# Nanobody substitutions against an RNA polymerase sigma-70 region 4 domain-containing protein

The target was an RNA polymerase sigma-70 region 4 domain-containing protein from Actinomycetes.

Target sequence: MKEYTVTATRVHGLWELDVPGVGVTQSTTAGGAEEMVRDYLDCLGVAEADTAPIAIVWHIAPEIDARIIEAREDAAKAAELQAQASRINRETVVLLKERGMTGRDIAAVLGISEQRVSQLSKAA

Starting nanobody, numbered sequentially along the chain: QVQLQESGGGLVQAGGSLRLSCAASGRTDSIGSMGWFRKAPGKEREFVAAISYILDRIYYADSVKGRFAFSRDNAKNTVYLQMNSLKPEDTAVYYCVALSGNFLVPRTPKVYPYWGQGTQVTVSS

Here is the predicted structure of the unmutated complex.
């Protein structure tokens, strides 16, 4: 199955969409770019236009592109660390309940809300 | 309706230069892009260069980048292709093309509704 890696460049307030081997089209919004590429492939008679994988690579400016990537990577690492903390807290809630501790006391000890303790108890 | 008239083809030695012109007439206010395809013997029609008037951007085939320069004269509804450092493999009939609307610069020749008659470019070794 042919995959399309489309280069999107901001030009005169529009998005230039360079579809390799096919041609160039445009979108007025970044959010509409994938749909515009699919419509373009369909109008040009490309088989699999509605199913082909499309990846959009955004180019604004090298320094801005780098900032976007850094923020995305940092957000992913933060989500991973938060998931790890949740696993540790869930395990700790189980251990403290085995020692007869109330949800109110567990919340105080862990520094989280009573609602969060309840959520973690249901997931266990 | 849009009519396209090419001129400027001819015979030139390798390393030489030619300048192609294409004048558009008719309903030129609806043209969104103009450009050039070429047909060499034994090959399919090949994209050469084009301009999108919507994006105000010029696009080249990899095989001609750095050697060919596309330009325009909006007052005359005319586009030009300056062909430098010509090679025997550039030998072809060069066709001017135009496309209405927002489909910018397709590289597939069949989707262009407007074609000129073609002008022969022959590059001798």
């Amino acid at each position: 199955m042919k995959e399309y890696t489309v280069t999107a460049t901001r030009v005169h307030g529009l998005w230039e969409l360079d579809v390799p081997g096919v041609g160039v089209t445009q979108s007025t919004t970044a959010g509409g770019a994938e749909e515009m590429v699919r419509d373009y492939l369909d109008c040009l008679g490309v088989a699999e236009a509605d199913t082909a994988p499309i990846a959009i690579v955004w180019h604004i400016a090298p320094e801005i592109d780098a900032r976007i990537i850094e923020a995305r990577e940092d957000a992913a690492k933060a989500a991973e660390l938060q998931a790890q903390a949740s696993r540790i807290n869930r395990e700790t809630v189980v251990l403290l309940k085995e020692r007869g501790m109330t949800g109110r006391d567990i919340a105080a000890v862990l520094g989280i809300s009573e609602q969060r303790v309840s959520q973690l108890s249901k997931a266990a | 309706q849009v009519q396209l008239q090419e001129s400027g083809g001819g015979l030139v030695q390798a390393g030489g230069s030619l300048r192609l012109s294409c004048a558009a007439s008719g309903r030129t206010d609806s043209i969104g892009s103009m450009g050039w395809f070429r047909k060499a013997p034994g090959k399919e029609r090949e994209f050469v260069a084009a301009i999108s008037y919507i994006l105000d951007r010029i696009y080249y085939a990899d095989s001609v980048k750095g050697r060919f320069a596309f330009s325009r004269d909006n007052a005359k509804n005319t586009v030009y292709l300056q062909m430098n450092s010509l090679k025997p493999e550039d030998t072809a009939v060069y066709y001017c093309v135009a496309l209405s609307g927002n489909f910018l610069v397709p590289r597939t020749p069949k989707v262009y509704p407007y074609w000129g008659q073609g002008t022969q470019v022959t590059v001798s070794s």

All structures described here were computer models, and all binding outcomes were predictions from them, not measurements.

## R107K

R107K, in the binder's CDR3, was predicted to be tolerated, with little change either way. R107 had lain against target V22 and G23, forming a backbone-to-backbone hydrogen bond with V22. Lysine preserved the long, positively charged side chain, which may have sufficed, although its own contacts could not be modeled reliably. The starting sequence remained the working design.

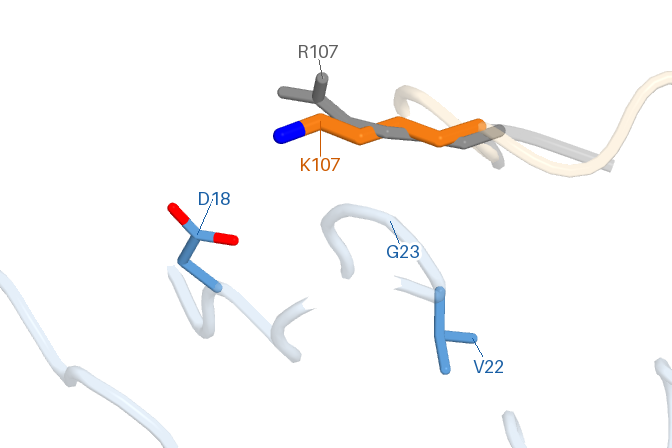
R107K near target D18, V22 and G23, with the old side chain in gray, the new one in orange and target residues in blue. Dashes in these pictures mark polar contacts in a single prediction; the description keeps to bonds found in a majority of the models.

## L55W and N102H

The variant combining L55W in CDR2 with N102H in CDR3 was predicted to bind more weakly and was dropped. L55 had rested on the target's strand residues V11, L14 and E16, while N102 only grazed T25 and Q26. Tryptophan may have been too bulky for the leucine site, but the variant's placement was uncertain and either substitution could have been responsible.

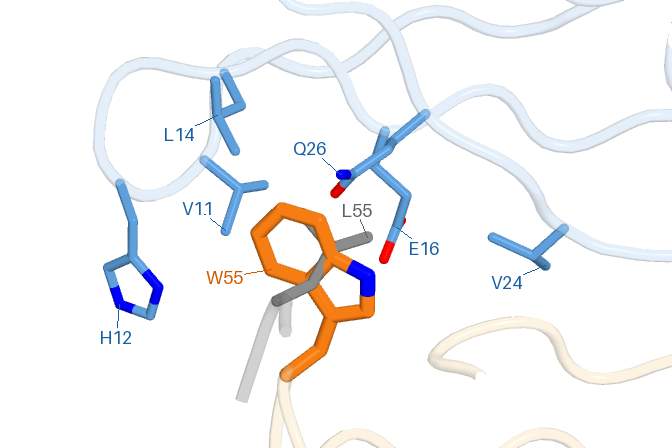
L55W among target V11, L14, E16 and neighboring residues.

## L104E and T108N

Together, the CDR3 substitutions L104E and T108N were predicted to be damaging. L104 had covered target V24, T25 and Q26, and T108 had brushed V22. No dependable binding geometry emerged, though partly burying a glutamate's charge without a partner would be a plausible cost. Neither substitution was kept.

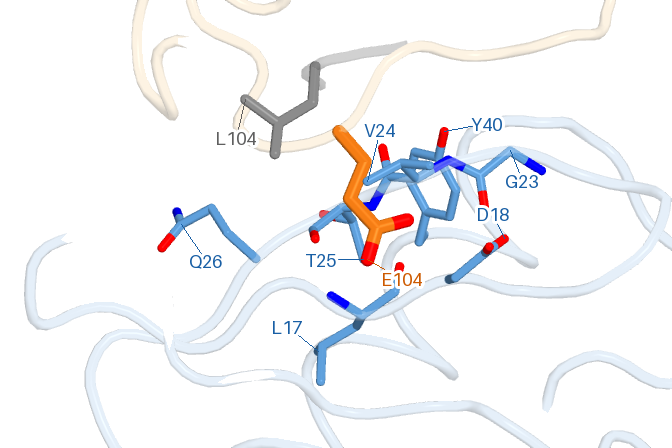
L104E, laid onto the earlier design's pose, near target V24, T25, Q26 and Y40.

## Y59T

With Y59T in CDR2, the nanobody was predicted to bind more weakly. Y59 had hydrogen-bonded to target E16 and leaned against both E16 and V24. The new contacts were unresolved, but threonine, despite having a hydroxyl, was probably too short to do either job. Tyrosine stayed.

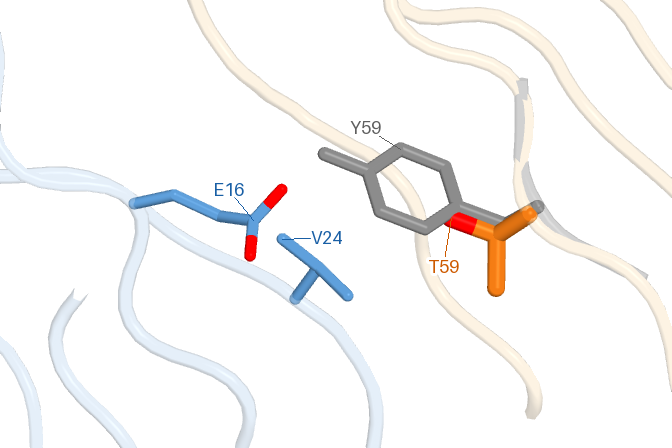
Y59T, superimposed on the earlier design's pose, beside target E16 and V24.

## R57D and N102K

Pairing R57D in CDR2 with N102K was predicted to be damaging, and the working design stood. R57 had formed a salt bridge with target E16 and touched V11, whereas N102 lay at the fringe of the interface. Aspartate would set one negative charge against another, a likely explanation, though the model was unreliable and the lysine's share unknown.

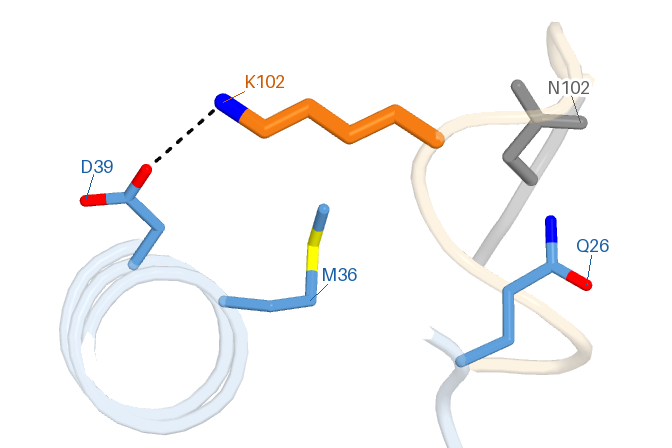
N102K near target Q26, M36 and D39.

## Y59F and N102R

A variant carrying Y59F and N102R was predicted to bind more weakly and was set aside. Phenylalanine retained the ring of Y59 but lacked the hydroxyl that had bonded to target E16. That loss may have mattered, as may the larger, charged residue near target T25 and Q26. The model was too uncertain to separate them.

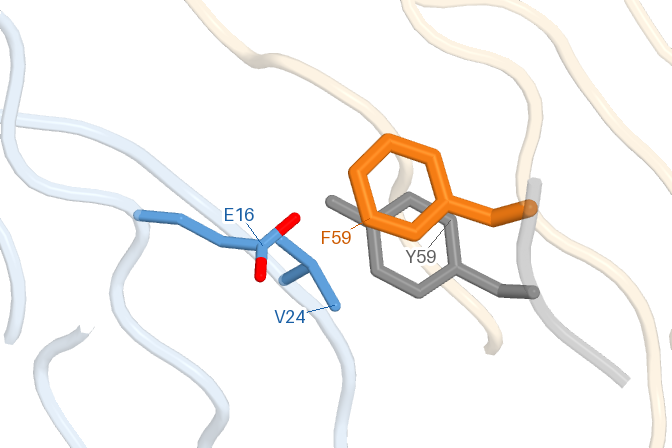
Y59F beside target E16 and V24.

## F103K and V111L

The CDR3 pair F103K and V111L was predicted to be advantageous and gave a new working design. F103 had lain on the target's helical residues Y40 and C43. K103 instead contacted M36 and made a hydrogen bond to T25 involving the backbone. L111, longer than valine, extended its contact from L44 alone to Y40, C43 and L44, apparently taking over the nonpolar surface that phenylalanine had vacated.

Elsewhere, binder I54 reached target L14, binder L55 reached Q26, and binder K110 hydrogen-bonded to the backbone of L44, while binder L104 left T25. Neither substitution could be credited alone.

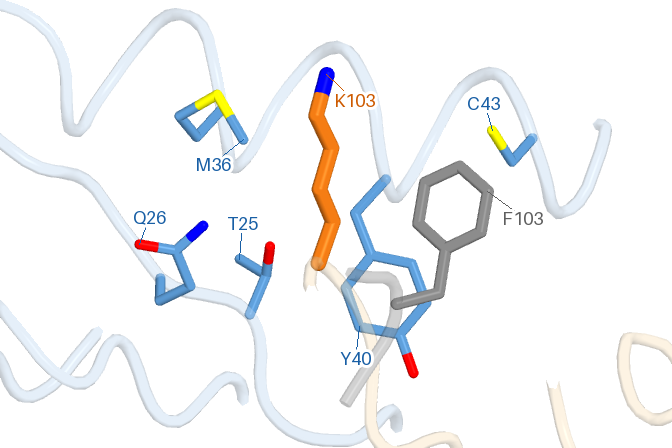
F103K among target T25, Q26, M36, Y40 and C43.

## L104Q and L111V

Introducing L104Q with the reversion L111V was predicted to be damaging. In the working design, L104 now rested on target Y40, and L111 spanned Y40, C43 and L44. Making one residue polar and shortening the other probably reduced nonpolar coverage of the helix, although the variant could not be positioned with confidence. Both leucines were retained.

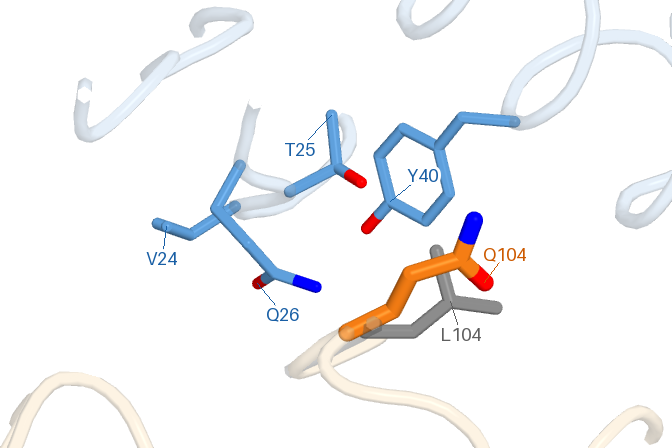
L104Q near target V24, T25, Q26 and Y40.

## D56P and R107G

D56P in CDR2, combined with R107G, was predicted to bind much more weakly and was discarded. D56 had made only glancing contact with target H12, while R107 had paired with V22 and covered G23. No clear pose was found. Proline may have distorted CDR2, and glycine may have loosened CDR3 while removing its side-chain contact there.

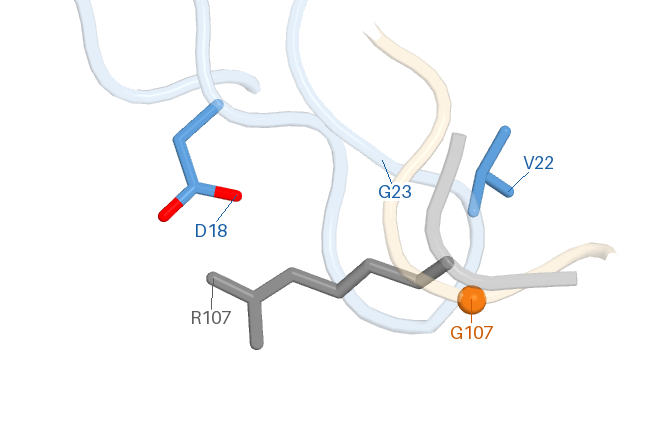
R107G, laid onto the earlier design's pose, near target D18, V22 and G23.

## R107N

On its own, R107N was predicted to be damaging, so arginine stayed. Any contacts made by asparagine remained uncertain. In principle it could have kept the backbone bond to target V22, so the contrast with the tolerated lysine suggested that length, positive charge or both mattered here.

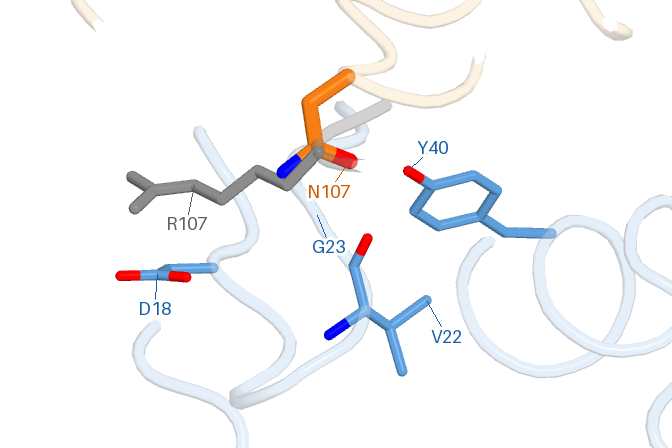
R107N near target D18, V22, G23 and Y40.

## I54T and L55Y

The adjacent CDR2 substitutions I54T and L55Y were predicted to be severely damaging and were not adopted. I54 had contacted target L14, and L55 had nestled among V11, L14, E16 and Q26. A smaller, polar residue next to a large ring may have spoiled this fit, but there was no trustworthy model to show how.

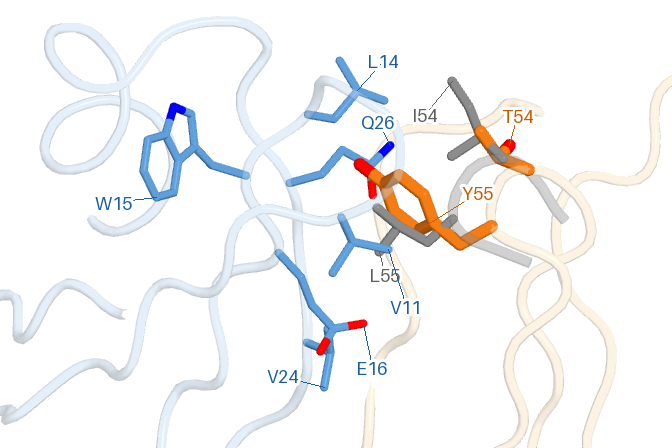
L55Y and I54T near target V11, L14, E16 and Q26.

## L55T

The L55T variant was predicted to bind far more weakly, leaving the working design unchanged. Its geometry was poorly defined, but threonine, being shorter and more polar than leucine, probably could not cover target V11 and L14 as well. This single substitution showed how sensitive the position was.

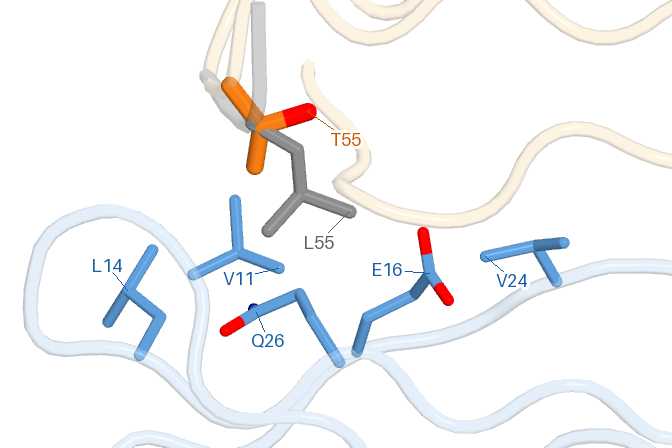
L55T, superimposed on the earlier design's pose, among target V11, L14, E16, V24 and Q26.

## L55I

L55I was likewise predicted to be strongly damaging, and leucine was kept. Isoleucine matched it in size and hydrophobicity but branched closer to the backbone, as threonine did. Although its contacts were unresolved, the result suggested that the site around target V11, L14, E16 and Q26 selected for shape as well as nonpolar character.

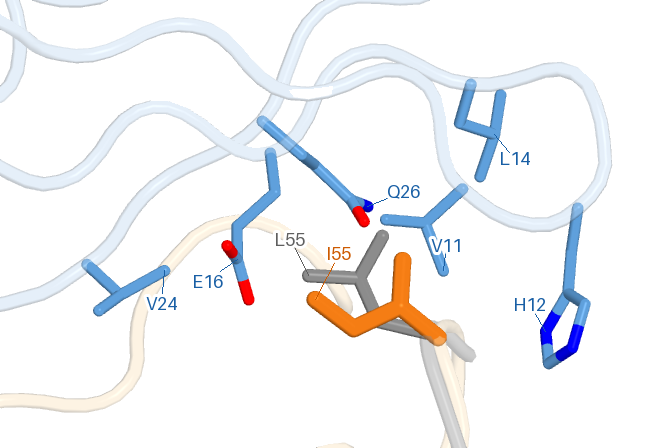
L55I among target V11, L14, E16, Q26 and neighboring residues.

## L104G

With L104G, the nanobody was predicted to bind more tightly, and this variant became the working design. Leucine's contact with target Y40 disappeared, and glycine merely skimmed V24, T25 and Q26. Binder N102 and V105, however, gained backbone-mediated hydrogen bonds to target Q26 and Y40, respectively. Binder I54 shifted from L14 to Q26, and K103 lost its bond to T25.

Glycine probably gave the loop room or flexibility to settle against the target. The glutamate and glutamine tried earlier, each alongside another substitution, would have offered neither.

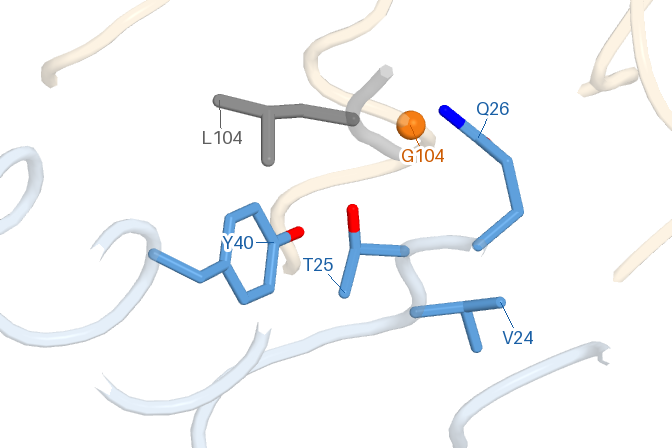
L104G near target V24, T25, Q26 and Y40.

## R57Y and R107F

The double substitution R57Y and R107F was predicted to be damaging and was not carried forward. Y57 hardly reached target E16, forfeiting arginine's salt bridge and its contact with V11. F107 kept the backbone bond to V22 and the contacts with V22 and G23, adding V24. The lost salt bridge was the most visible cost, though removing the charge at binder position 107 may also have contributed.

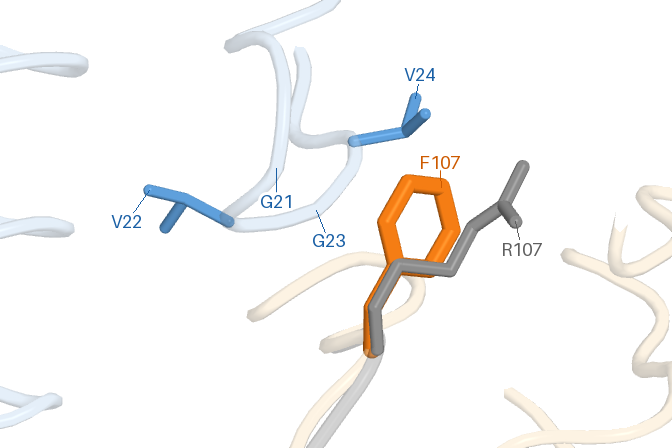
R107F beside target G21, V22, G23 and V24.

## G32K and P113A

G32K in CDR1 and P113A in CDR3 were together predicted to be advantageous, and both entered the working design. Neither position touched the target consistently, before or after. Binder K103 nevertheless came to rest on target Y40 and gained a backbone-mediated hydrogen bond to it. An indirect change in loop shape was possible, but the substituted residues' own contacts did not explain the gain.

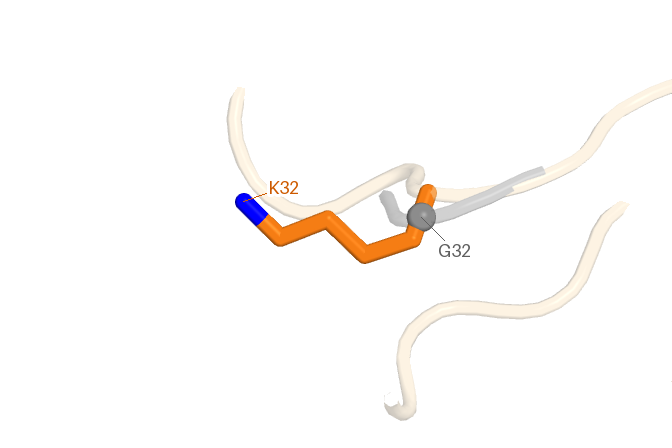
G32K, with no target residue close enough to be drawn.

## P106L and R107Q

The variant with P106L and R107Q in CDR3 was predicted to bind much more weakly and was rejected. P106 had lightly touched target V22, G23, Y40 and L44. L106 pressed on Y40, while binder K103 lost both its contact and its hydrogen bond there. Q107 preserved arginine's interactions with V22 and G23. Leucine may have displaced K103, though losing proline's rigidity or arginine's charge could also have counted.

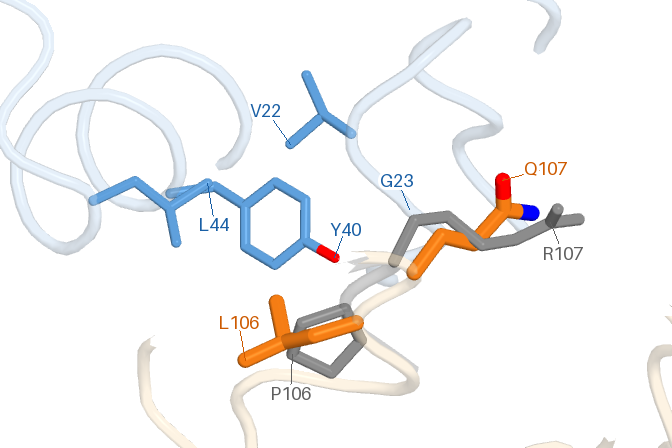
R107Q and P106L near target V22, G23, Y40 and L44.

## I54D

I54D was predicted to be highly damaging, and isoleucine was retained. Aspartate replaced the packing against target Q26 with a hydrogen bond, but binder N102 lost its own bond to Q26, and K103 lost both interactions with Y40. The new polar contact apparently could not repay the disturbance that spread to CDR3.

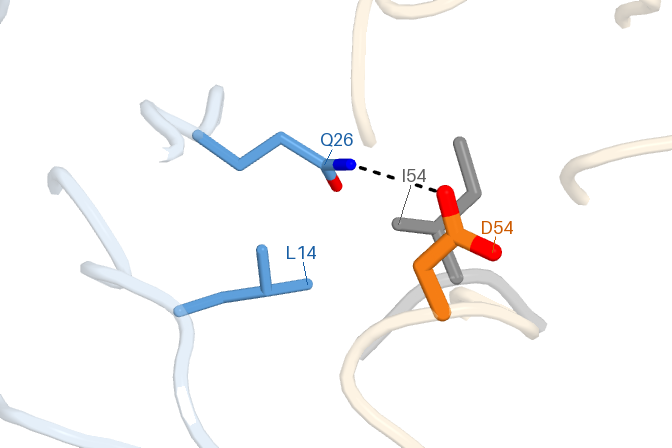
I54D beside target L14 and Q26.

## What the predictions favored at this target

The best design carried G32K, F103K, L104G, V111L and P113A. It was predicted to bind far more tightly than the starting nanobody, with moderate confidence in the modeled interface.

Final sequence: QVQLQESGGGLVQAGGSLRLSCAASGRTDSIKSMGWFRKAPGKEREFVAAISYILDRIYYADSVKGRFAFSRDNAKNTVYLQMNSLKPEDTAVYYCVALSGNKGVPRTPKLYAYWGQGTQVTVSS

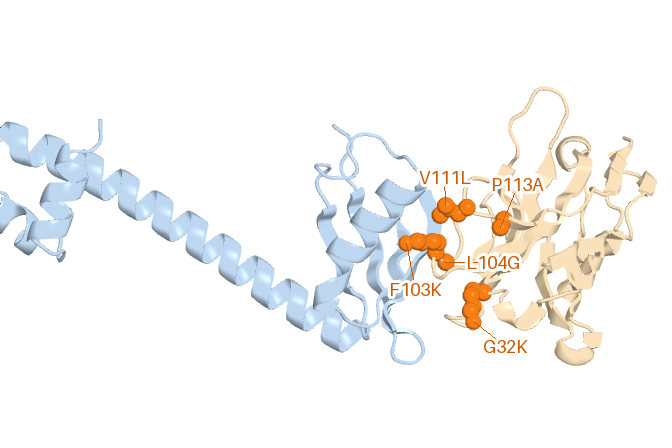
The final complex, with the target in pale blue, the binder in pale orange and side chains that differ from the start as orange spheres.

In CDR2, the predictions favored leucine specifically at position 55, against target V11, L14, E16 and Q26, and nonpolar I54 against Q26. Target E16 was best served by two partners, positively charged R57 and the long, hydroxyl-bearing Y59.

In CDR3, V105 and R107 paired backbone to backbone with target V24 and V22, and N102 bonded to Q26. A long, positive side chain was preferred at 107 and glycine at 104, with proline retained at 106. On the target's helix, the favored arrangement placed K103 against Y40 and in a salt bridge with D39, nonpolar L111 on C43 and L44, and K110 on L44.

The models argued against an acidic residue at binder position 54, branching near the backbone at 55, and short side chains at 59 or 107. Less certainly, because these came in pairs, they disfavored aromatic rings at 55, loss of the positive charge at 57, and changes at 106 and 107 that drew K103 away from target Y40.